The binder, an antibody Fv, covers a helix near the C-terminus of a putative 4-hydroxybenzoyl CoA thioesterase from Pseudomonadota, along with neighbouring loops, strands and the end of another helix. This surface mixes charged side chains with hydrophobic patches.

Target: MIYRRKVPIEFNHCDPAGIVFYPRYFEMTNSMVENFFREVMDYPFARMMSEGVGTPTVKIEMEFRAPSRLGEVLDWALIVRRIGRTSARLRVSAHGGTELRLNGDLTLVFASLTGKALPWPDSIWSRLETIRQREPNEPA

Starting binder: VH: QVQLVQSGAEVKKPGASVKVSCKASGYTFTDYIIHWVRQAPGQRLEWMGDILKSNGVLGYNQKFKGRVTITRDTSASTAYMELSSLRSEDTAVYYCARFEKGSFASWGQGTLVTVSS VL: DIVMTQSPLSLPVTPGEPASISCRSRQSLLFDDDINRLAWYLQKPGQSPQLLIYKASNRFSGVPDRFSGSGSGTDFTLKISRVEAEDVGVYYCFQFGSKLYTFGGGTKLEIK

The two are predicted to dock like this:
Amino acid sequence: MIYRRKVPIEFNHCDPAGIVFYPRYFEMTNSMVENFFREVMDYPFARMMSEGVGTPTVKIEMEFRAPSRLGEVLDWALIVRRIGRTSARLRVSAHGGTELRLNGDLTLVFASLTGKALPWPDSIWSRLETIRQREPNEPA
Amino acid sequence: QVQLVQSGAEVKKPGASVKVSCKASGYTFTDYIIHWVRQAPGQRLEWMGDILKSNGVLGYNQKFKGRVTITRDTSASTAYMELSSLRSEDTAVYYCARFEKGSFASWGQGTLVTVSS
Amino acid sequence: DIVMTQSPLSLPVTPGEPASISCRSRQSLLFDDDINRLAWYLQKPGQSPQLLIYKASNRFSGVPDRFSGSGSGTDFTLKISRVEAEDVGVYYCFQFGSKLYTFGGGTKLEIK
């Protein structure tokens, strides 16, 4: 399964030349993860917090392939690559039209608010596993 | 406690369609995925597909490509499986099952669908 | 597609004696998360399947302790330490290691 969002490039994302300043992609990446959990997993961050848990990112690796400009709308994609007992590996990408602008690999850990790694609840693990297995035959 | 209650048995002609319902209770419906499994007389269990969200990702067995539609109504806690262009070899008991712990721990009672001329 | 091969097809057993059922997959069901993507079901005559063992070796709640699952990767075994009359039915292994979920061919356990 590929989770997709259209993200408009706004003034606040850009440097004075109207090109996305690279830390803003990390904010967009976090938004992709948050909205994936809200829209696909039915497990929004607010619910996690009320249960005393969260999904901190413990590793992120990004490759920036081409600049994005003010006024563009980027096609973001997120897939679930791997599920561990207490972790998940996700891949994100963003395209402007057919041009790849970035890709990234993330490792999330399911943890208490004090930072202790916890096993995924079974209902969440079962949904993550199903989503991982439903990878499309080709990118949209 | 978890219960999955299916619609009653059906008799259909070849070329018709059937839609089986599965009403879930005893849990938060959106926390778990409902799958559909069928069993023809004397045959093994055969996985048909699942539904993740009402209009979201659908997993299915390619054997049923173009003939199976799996849906759900979250407000009614109900999943549906529709099989079209029925053939005599589609005569089977159709089960819904809830996927948890890497397995189907809860099953519906089964719905016999008979396809005969 | 992951082909599942179950043996034996028929298993007559004297009450009180052990029984063993084999399930083999063509591809490993063990991933780098150390989870074997295999389950065992019993279908008693006229009933829906019931879960016995999940993730290869974990007994589901309410399943008697005479049932145990073992094995890893491609070779899996369901054991019944002492067969009882209520254990009659067809046993299926099940894999979810790929996008196409498949069941084994079944093993019919009978009292002789």
């Amino acid at each position: 399964m590929i989770y997709r969002r259209k993200v408009p490039i706004e003034f606040n994302h850009c440097d004075p030349a109207g090109i996305v300043f690279y830390p803003r992609y990390f904010e967009m990446t976090n938004s992709m993860v948050e909205n994936f959990f809200r829209e696909v997993m039915d497990y929004p961050f607010a619910r996690m917090m009320s249960e005393g848990v969260g999904t901190p990112t413990v590793k992120i690796e990004m490759e920036f392939r081409a600049p994005s400009r003010l006024g563009e709308v980027l096609d973001w994609a997120l897939i679930v690559r791997r599920i561990g007992r207490t972790s998940a590996r996700l891949r994100v990408s963003a395209h402007g039209g057919t041009e790849l602008r970035l890709n990234g690999d993330l490792t999330l850990v399911f943890a208490s608010l004090t930072g202790k790694a916890l096993p995924w609840p079974d209902s969440i693990w079962s949904r993550l596993e199903t989503i991982r297995q439903r990878e499309p035959n080709e990118p949209a | 406690q978890v219960q999955l209650v299916q619609s009653g048995a059906e008799v259909k002609k070849p070329g018709a369609s059937v839609k089986v319902s599965c009403k879930a209770s005893g849990y938060t419906f959106t926390d778990y995925i409902i799958h559909w499994v069928r069993q023809a007389p004397g045959q093994r269990l055969e996985w048909m597909g699942d539904i993740l969200k009402s209009n979201g990702v659908l997993g299915y067995n390619q054997k049923f490509k173009g003939r199976v539609t799996i849906t759900r109504d979250t407000s009614a806690s109900t999943a549906y499986m529709e099989l079209s262009s029925l053939r005599s070899e589609d005569t089977a008991v159709y089960y819904c099952a809830r996927f948890e712990k890497g397995s189907f721990a809860s099953w519906g009672q089964g719905t016999l669908v008979t396809v005969s001329s | 597609d992951i082909v599942m091969t179950q043996s034996p097809l028929s298993l007559p057993v004297t009450p009180g004696e052990p029984a063993s059922i084999s399930c083999r997959s063509r591809q490993s069901l063990l991933f780098d998360d150390d989870i074997n993507r295999l389950a065992w079901y019993l279908q008693k005559p006229g009933q829906s399947p019931q879960l016995l063992i999940y993730k290869a070796s974990n007994r589901f709640s309410g399943v008697p302790d005479r049932f145990s699952g073992s094995g890893s990767g491609t070779d899996f075994t369901l054991k019944i330490s002492r067969v009882e009359a209520e254990d009659v039915g067809v046993y299926y292994c099940f894999q979810f290691g790929s996008k196409l979920y498949t069941f084994g061919g079944g093993t019919k356990l009978e009292i002789k």

All structures and binding outcomes here are computed, not measured. Numbering is sequential along each chain. Binder residues are labelled heavy or light; unlabelled residues are the target's. Each candidate is built on, and compared with, the incumbent, the best design so far.

## Candidate 1

Heavy L52 rests against R127 and I131, heavy K101 makes backbone hydrogen bonds to D122 and S126, and light Y101 hydrogen-bonds to Q133. Is binding preserved, improved or reduced following heavy L52H, heavy K101R and light Y101F?

Prediction: Greatly reduced. No reliable pose emerges, so contacts cannot explain the loss.

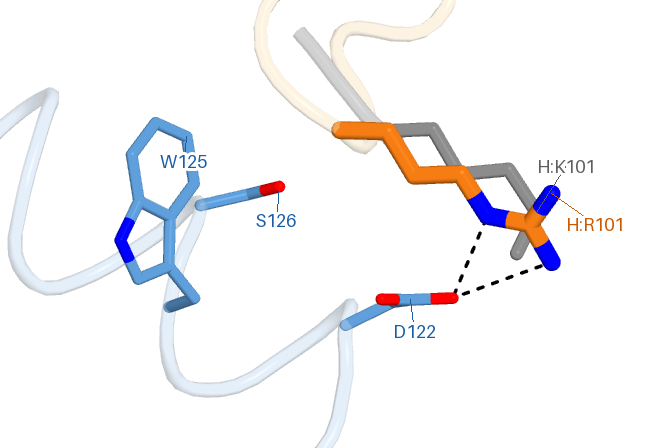
Heavy K101R near D122, W125 and S126, with the old side chain gray, the new orange and the target blue. The close-ups each come from a single predicted structure, whose polar contacts are dashed; only those that persist from model to model count as bonds in the text.

## Candidate 2

Heavy I33 contacts R127 and T130, light F31 meets R132, light I35 meets W125, and light G97 grazes Q133. Could heavy I33V with light F31L, I35L and G97L cost the binder some grip?

Prediction: No, the grip tightens, and this becomes the incumbent. Heavy V33 only brushes its partners, light L31 turns to R82, and light L35 stays on W125. Light L97 gains a backbone hydrogen bond to R132, and light D32 a salt bridge to R89. Both may help, though no substitution is isolated.

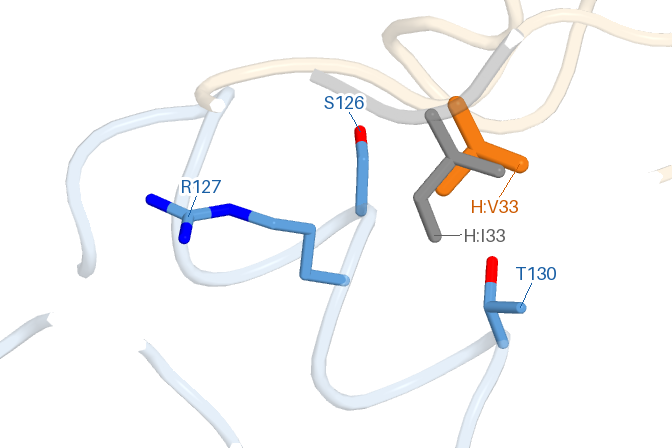
Heavy I33V beside S126, R127 and T130.

## Candidate 3

Heavy D50 salt-bridges R134, heavy G102 grazes W125, light L31 contacts R82, and light Y101 hydrogen-bonds to Q133. Is binding gained or reduced with heavy D50W and G102T plus light L31Y and Y101N?

Prediction: Sharply reduced. Heavy W50 meets T130 and I131, heavy T102 meets W125, and light Y31 adds R134, while light N101 disengages. The pose shifts, perhaps to accommodate the added bulk.

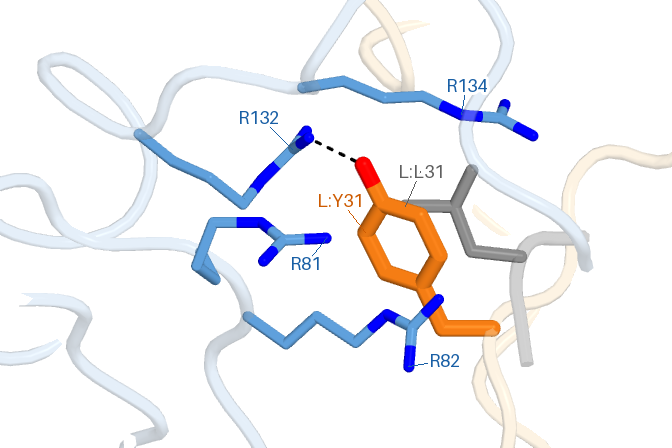
Light L31Y near R82, R132 and R134.

## Candidate 4

Heavy D50 pairs with R134, while heavy G102, light L35 and light F96 border W125, the last also contacting E129 and Q133. Will the target be bound less tightly after heavy D50G and G102M plus light L35V and F96L?

Prediction: Yes, far less tightly. Without a dependable pose, the cause remains unclear.

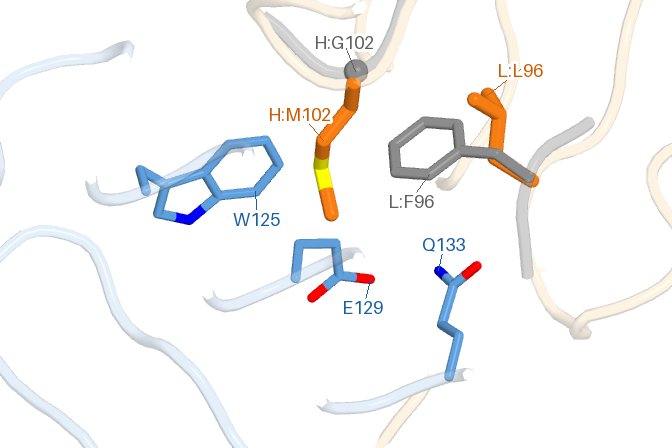
Light F96L and heavy G102M overlaid on the incumbent's pose, near W125, E129 and Q133.

## Candidate 5

Heavy T30 grazes R127 and light D33 grazes R82; light L35 and F96 lie against W125. Could heavy T30S with light D33E, L35A and F96H give a tighter hold?

Prediction: No, the hold stays similar, and the incumbent remains. Heavy S30 still grazes R127, while light E33 and A35 lose contact. Light H96 hydrogen-bonds to E129 and, through backbone, to R132, possibly offsetting the lost packing.

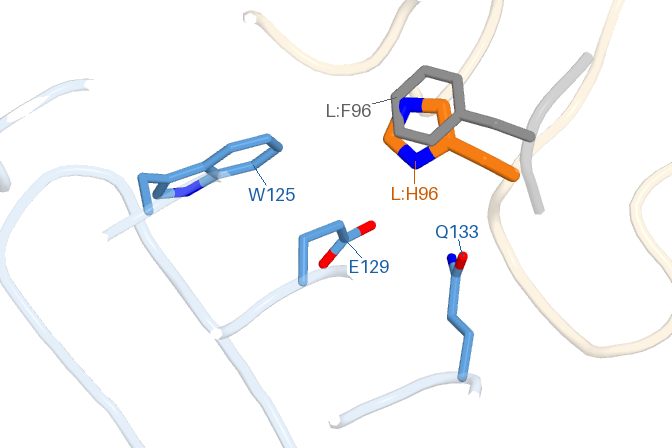
Light F96H beside W125, E129 and Q133.

## Candidate 6

Heavy Y32 lies against D122 and S123, light L97 makes a backbone hydrogen bond to R132, and light K99 salt-bridges E135. How do heavy Y32L, light L97W and light K99S affect recognition?

Prediction: Recognition suffers badly. No trustworthy pose shows why, although serine cannot replace lysine's charge.

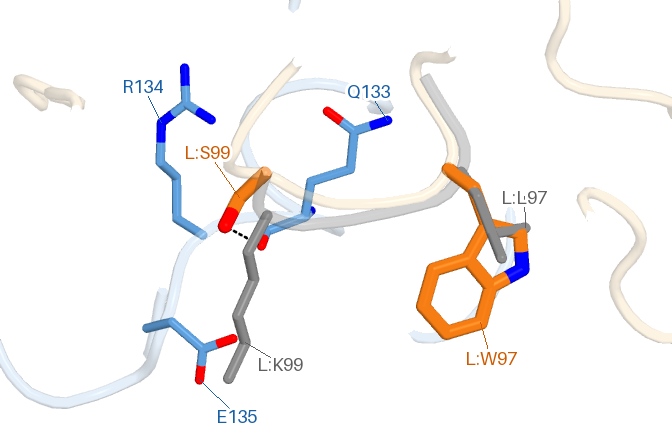
Light K99S and L97W near Q133, R134 and E135.

## Candidate 7

Heavy Y32 contacts D122 and S123, and light D32 salt-bridges R82 and R89. Is binding preserved, improved or reduced following heavy Y32D and light D32A?

Prediction: Greatly reduced. Heavy D32 merely grazes S123, and light A32 grazes R82. Removing the salt bridges and placing an acid near D122 could both contribute.

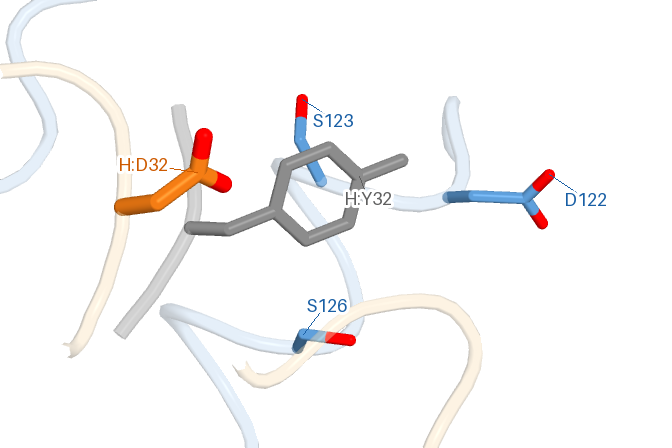
Heavy Y32D beside D122, S123 and S126.

## Candidate 8

Heavy K53 engages D42, V40 and the E39 backbone, and heavy F99 brushes S126 and T130. Light L97 bonds to R132, and light K99 pairs with E135. Could heavy K53N and F99H plus light L97V and K99G cost some grip?

Prediction: Yes, the grip loosens severely. Heavy N53 disengages, heavy H99 hydrogen-bonds to T130, and light V97 and G99 make backbone bonds to R132 and Q133, respectively. The new bonds probably cannot repay the lost lysine salt bridges.

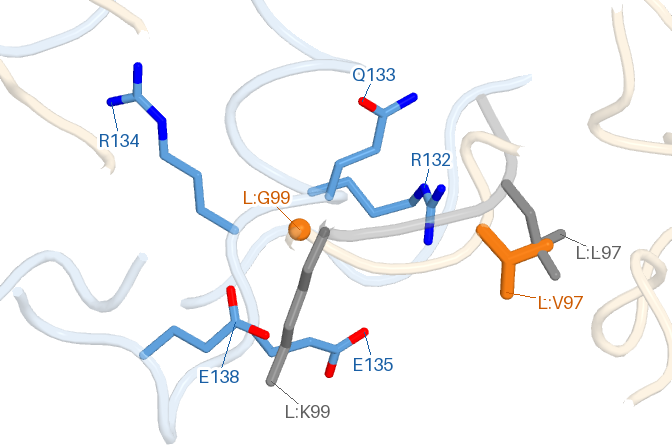
Light K99G and L97V near R132, Q133 and E135.

## Candidate 9

Neither heavy S54 nor heavy G56 touches the target consistently. Is binding gained or reduced with heavy S54P and G56M?

Prediction: Gained, making this the incumbent. Heavy P54 stays clear, but heavy M56 reaches M1 and V40. The pose shifts, bringing heavy L58 onto M1 and T130 and separating heavy D50 from R134. Added hydrophobic packing is a plausible cause, though proline may also stiffen the loop.

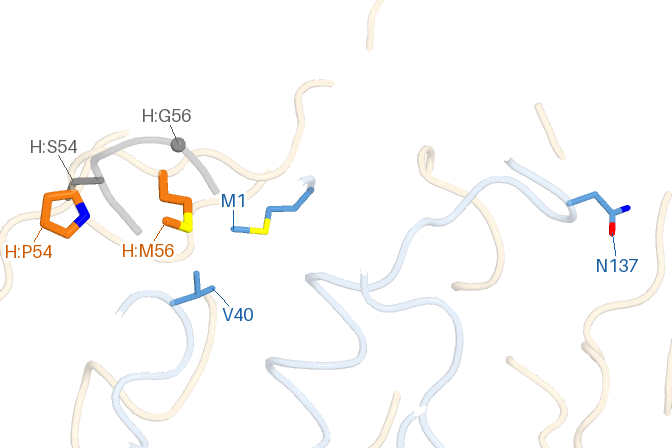
Heavy G56M and S54P with M1, V40 and N137.

## Candidate 10

Heavy T30 grazes R127, and light K55 lies against W125. Will the target be bound less tightly after heavy T30Y and light K55M?

Prediction: Yes, less tightly. Both replacements keep those contacts, but heavy Y32 loses packing against D122 and S126, and heavy L52 against I131, suggesting an indirect cost.

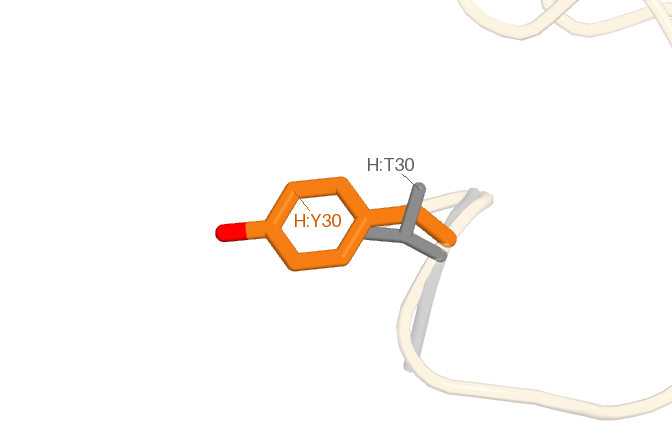
Heavy T30Y, with no target residue close enough to draw.

## Candidate 11

Heavy Y32 hydrogen-bonds to D122 and covers S123 and S126; light Y101 brushes T130 and R134. Could heavy Y32P and light Y101F give a tighter hold?

Prediction: No, a looser hold. Light F101 settles against R134, but heavy P32 disengages and heavy D31 loses its R127 salt bridge. Losing tyrosine's ring and hydroxyl from the heavy chain probably matters.

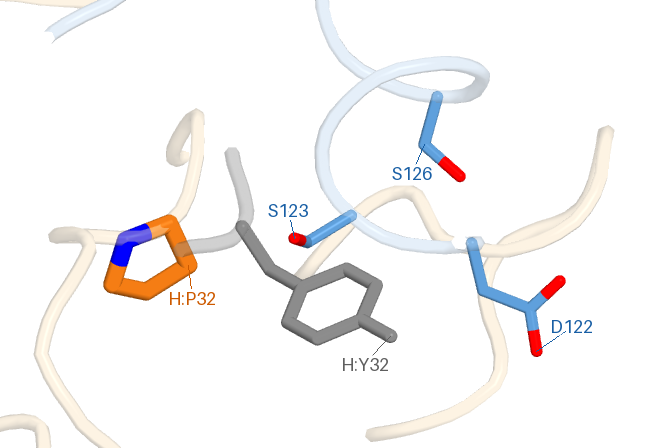
Heavy Y32P beside D122, S123 and S126.

## Candidate 12

Heavy Y32 bonds to D122, heavy K53 to D42 and the E39 backbone, and light L35 contacts W125. What do heavy Y32N, heavy K53R and light L35P do to recognition?

Prediction: Recognition suffers greatly. Heavy N32 only brushes S123 and R127, and light P35 loses contact. Heavy R53 bonds to the V40 backbone but leaves D42 and approaches R127, where like charges may repel.

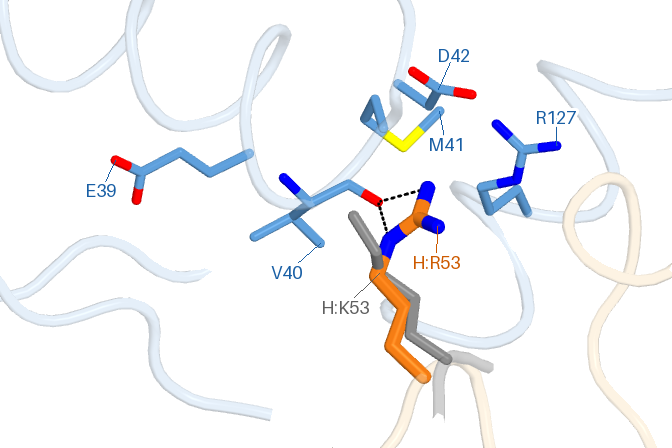
Heavy K53R near E39, V40, D42 and R127.

## Candidate 13

Heavy V33 contacts T130, and light R37 salt-bridges E129 beside the positive R132. Is binding preserved, improved or reduced following heavy V33I and light R37F?

Prediction: Greatly reduced. In a shifted pose, heavy I33 meets R127 and T130, and light F37 lies against E129. Covering that acid without balancing its charge is probably costly.

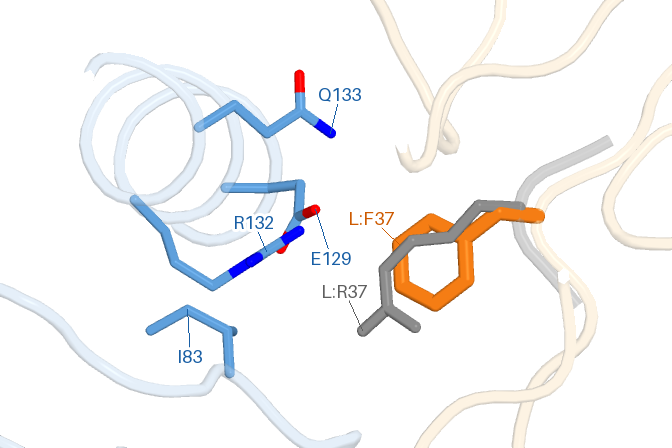
Light R37F near I83, E129 and R132.

## Candidate 14

Heavy S103, F104 and A105, in CDR-H3, make no lasting target contact. Could heavy S103G, F104L and A105G cost some grip?

Prediction: No, the grip tightens, and all three carry forward. None engages the target, but heavy F99 settles against S126, light D33 against R82, and light Q27 hydrogen-bonds to R134, while light F96 leaves W125. Smaller residues may let the loops seat differently.

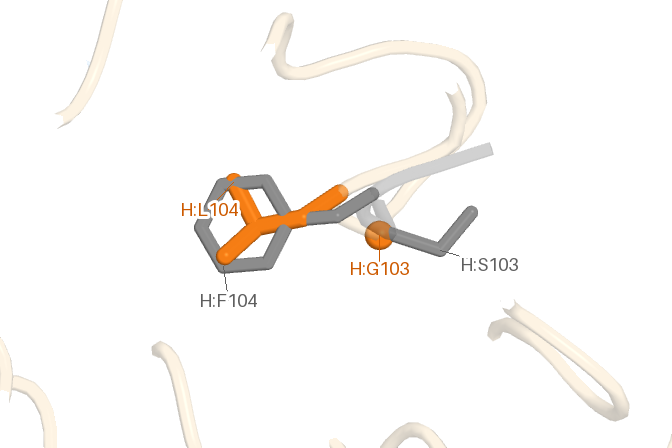
Heavy S103G and F104L, with no target residue within drawing range.

## What the target wants

Candidate 14, which includes the substitutions of candidates 2 and 9, is best overall. It is predicted to bind far better than the start, with a confidently modelled interface.

Final binder: VH: QVQLVQSGAEVKKPGASVKVSCKASGYTFTDYVIHWVRQAPGQRLEWMGDILKPNMVLGYNQKFKGRVTITRDTSASTAYMELSSLRSEDTAVYYCARFEKGGLGSWGQGTLVTVSS VL: DIVMTQSPLSLPVTPGEPASISCRSRQSLLLDDDLNRLAWYLQKPGQSPQLLIYKASNRFSGVPDRFSGSGSGTDFTLKISRVEAEDVGVYYCFQFLSKLYTFGGGTKLEIK

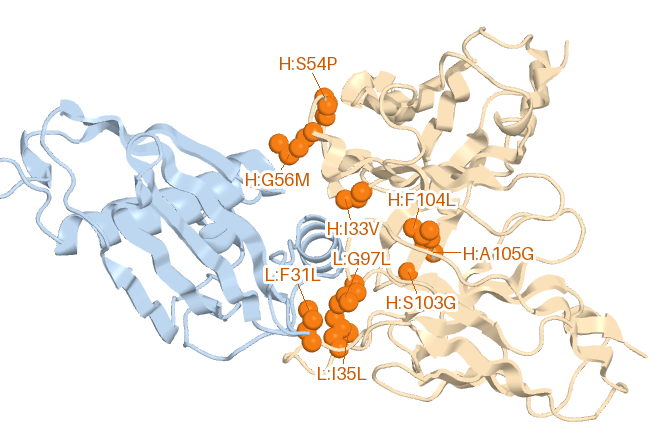
The final complex, with the target pale blue, the binder pale orange and changed side chains as orange spheres.

The predictions favor matched charges: heavy D31 against R127, heavy K53 against D42, light D32 against R82 and R89, and light R37 against E129. They also favor tyrosine at heavy 32, whose ring covers the helix while it hydrogen-bonds to D122. Every candidate replacing it fares worse, though always alongside other substitutions.

Hydrophobic side chains supply the modelled packing: heavy V33, L52 and F99 along the helix, heavy M56 and L58 at M1, and light L35 at W125, where alanine is tolerated in one combination. Smaller residues at heavy 103 to 105 are favored as a group.

The predictions argue against neutralising the paired charges, or assuming that arginine can substitute for lysine at heavy 53. Because substitutions come in groups, each single-position preference remains an inference.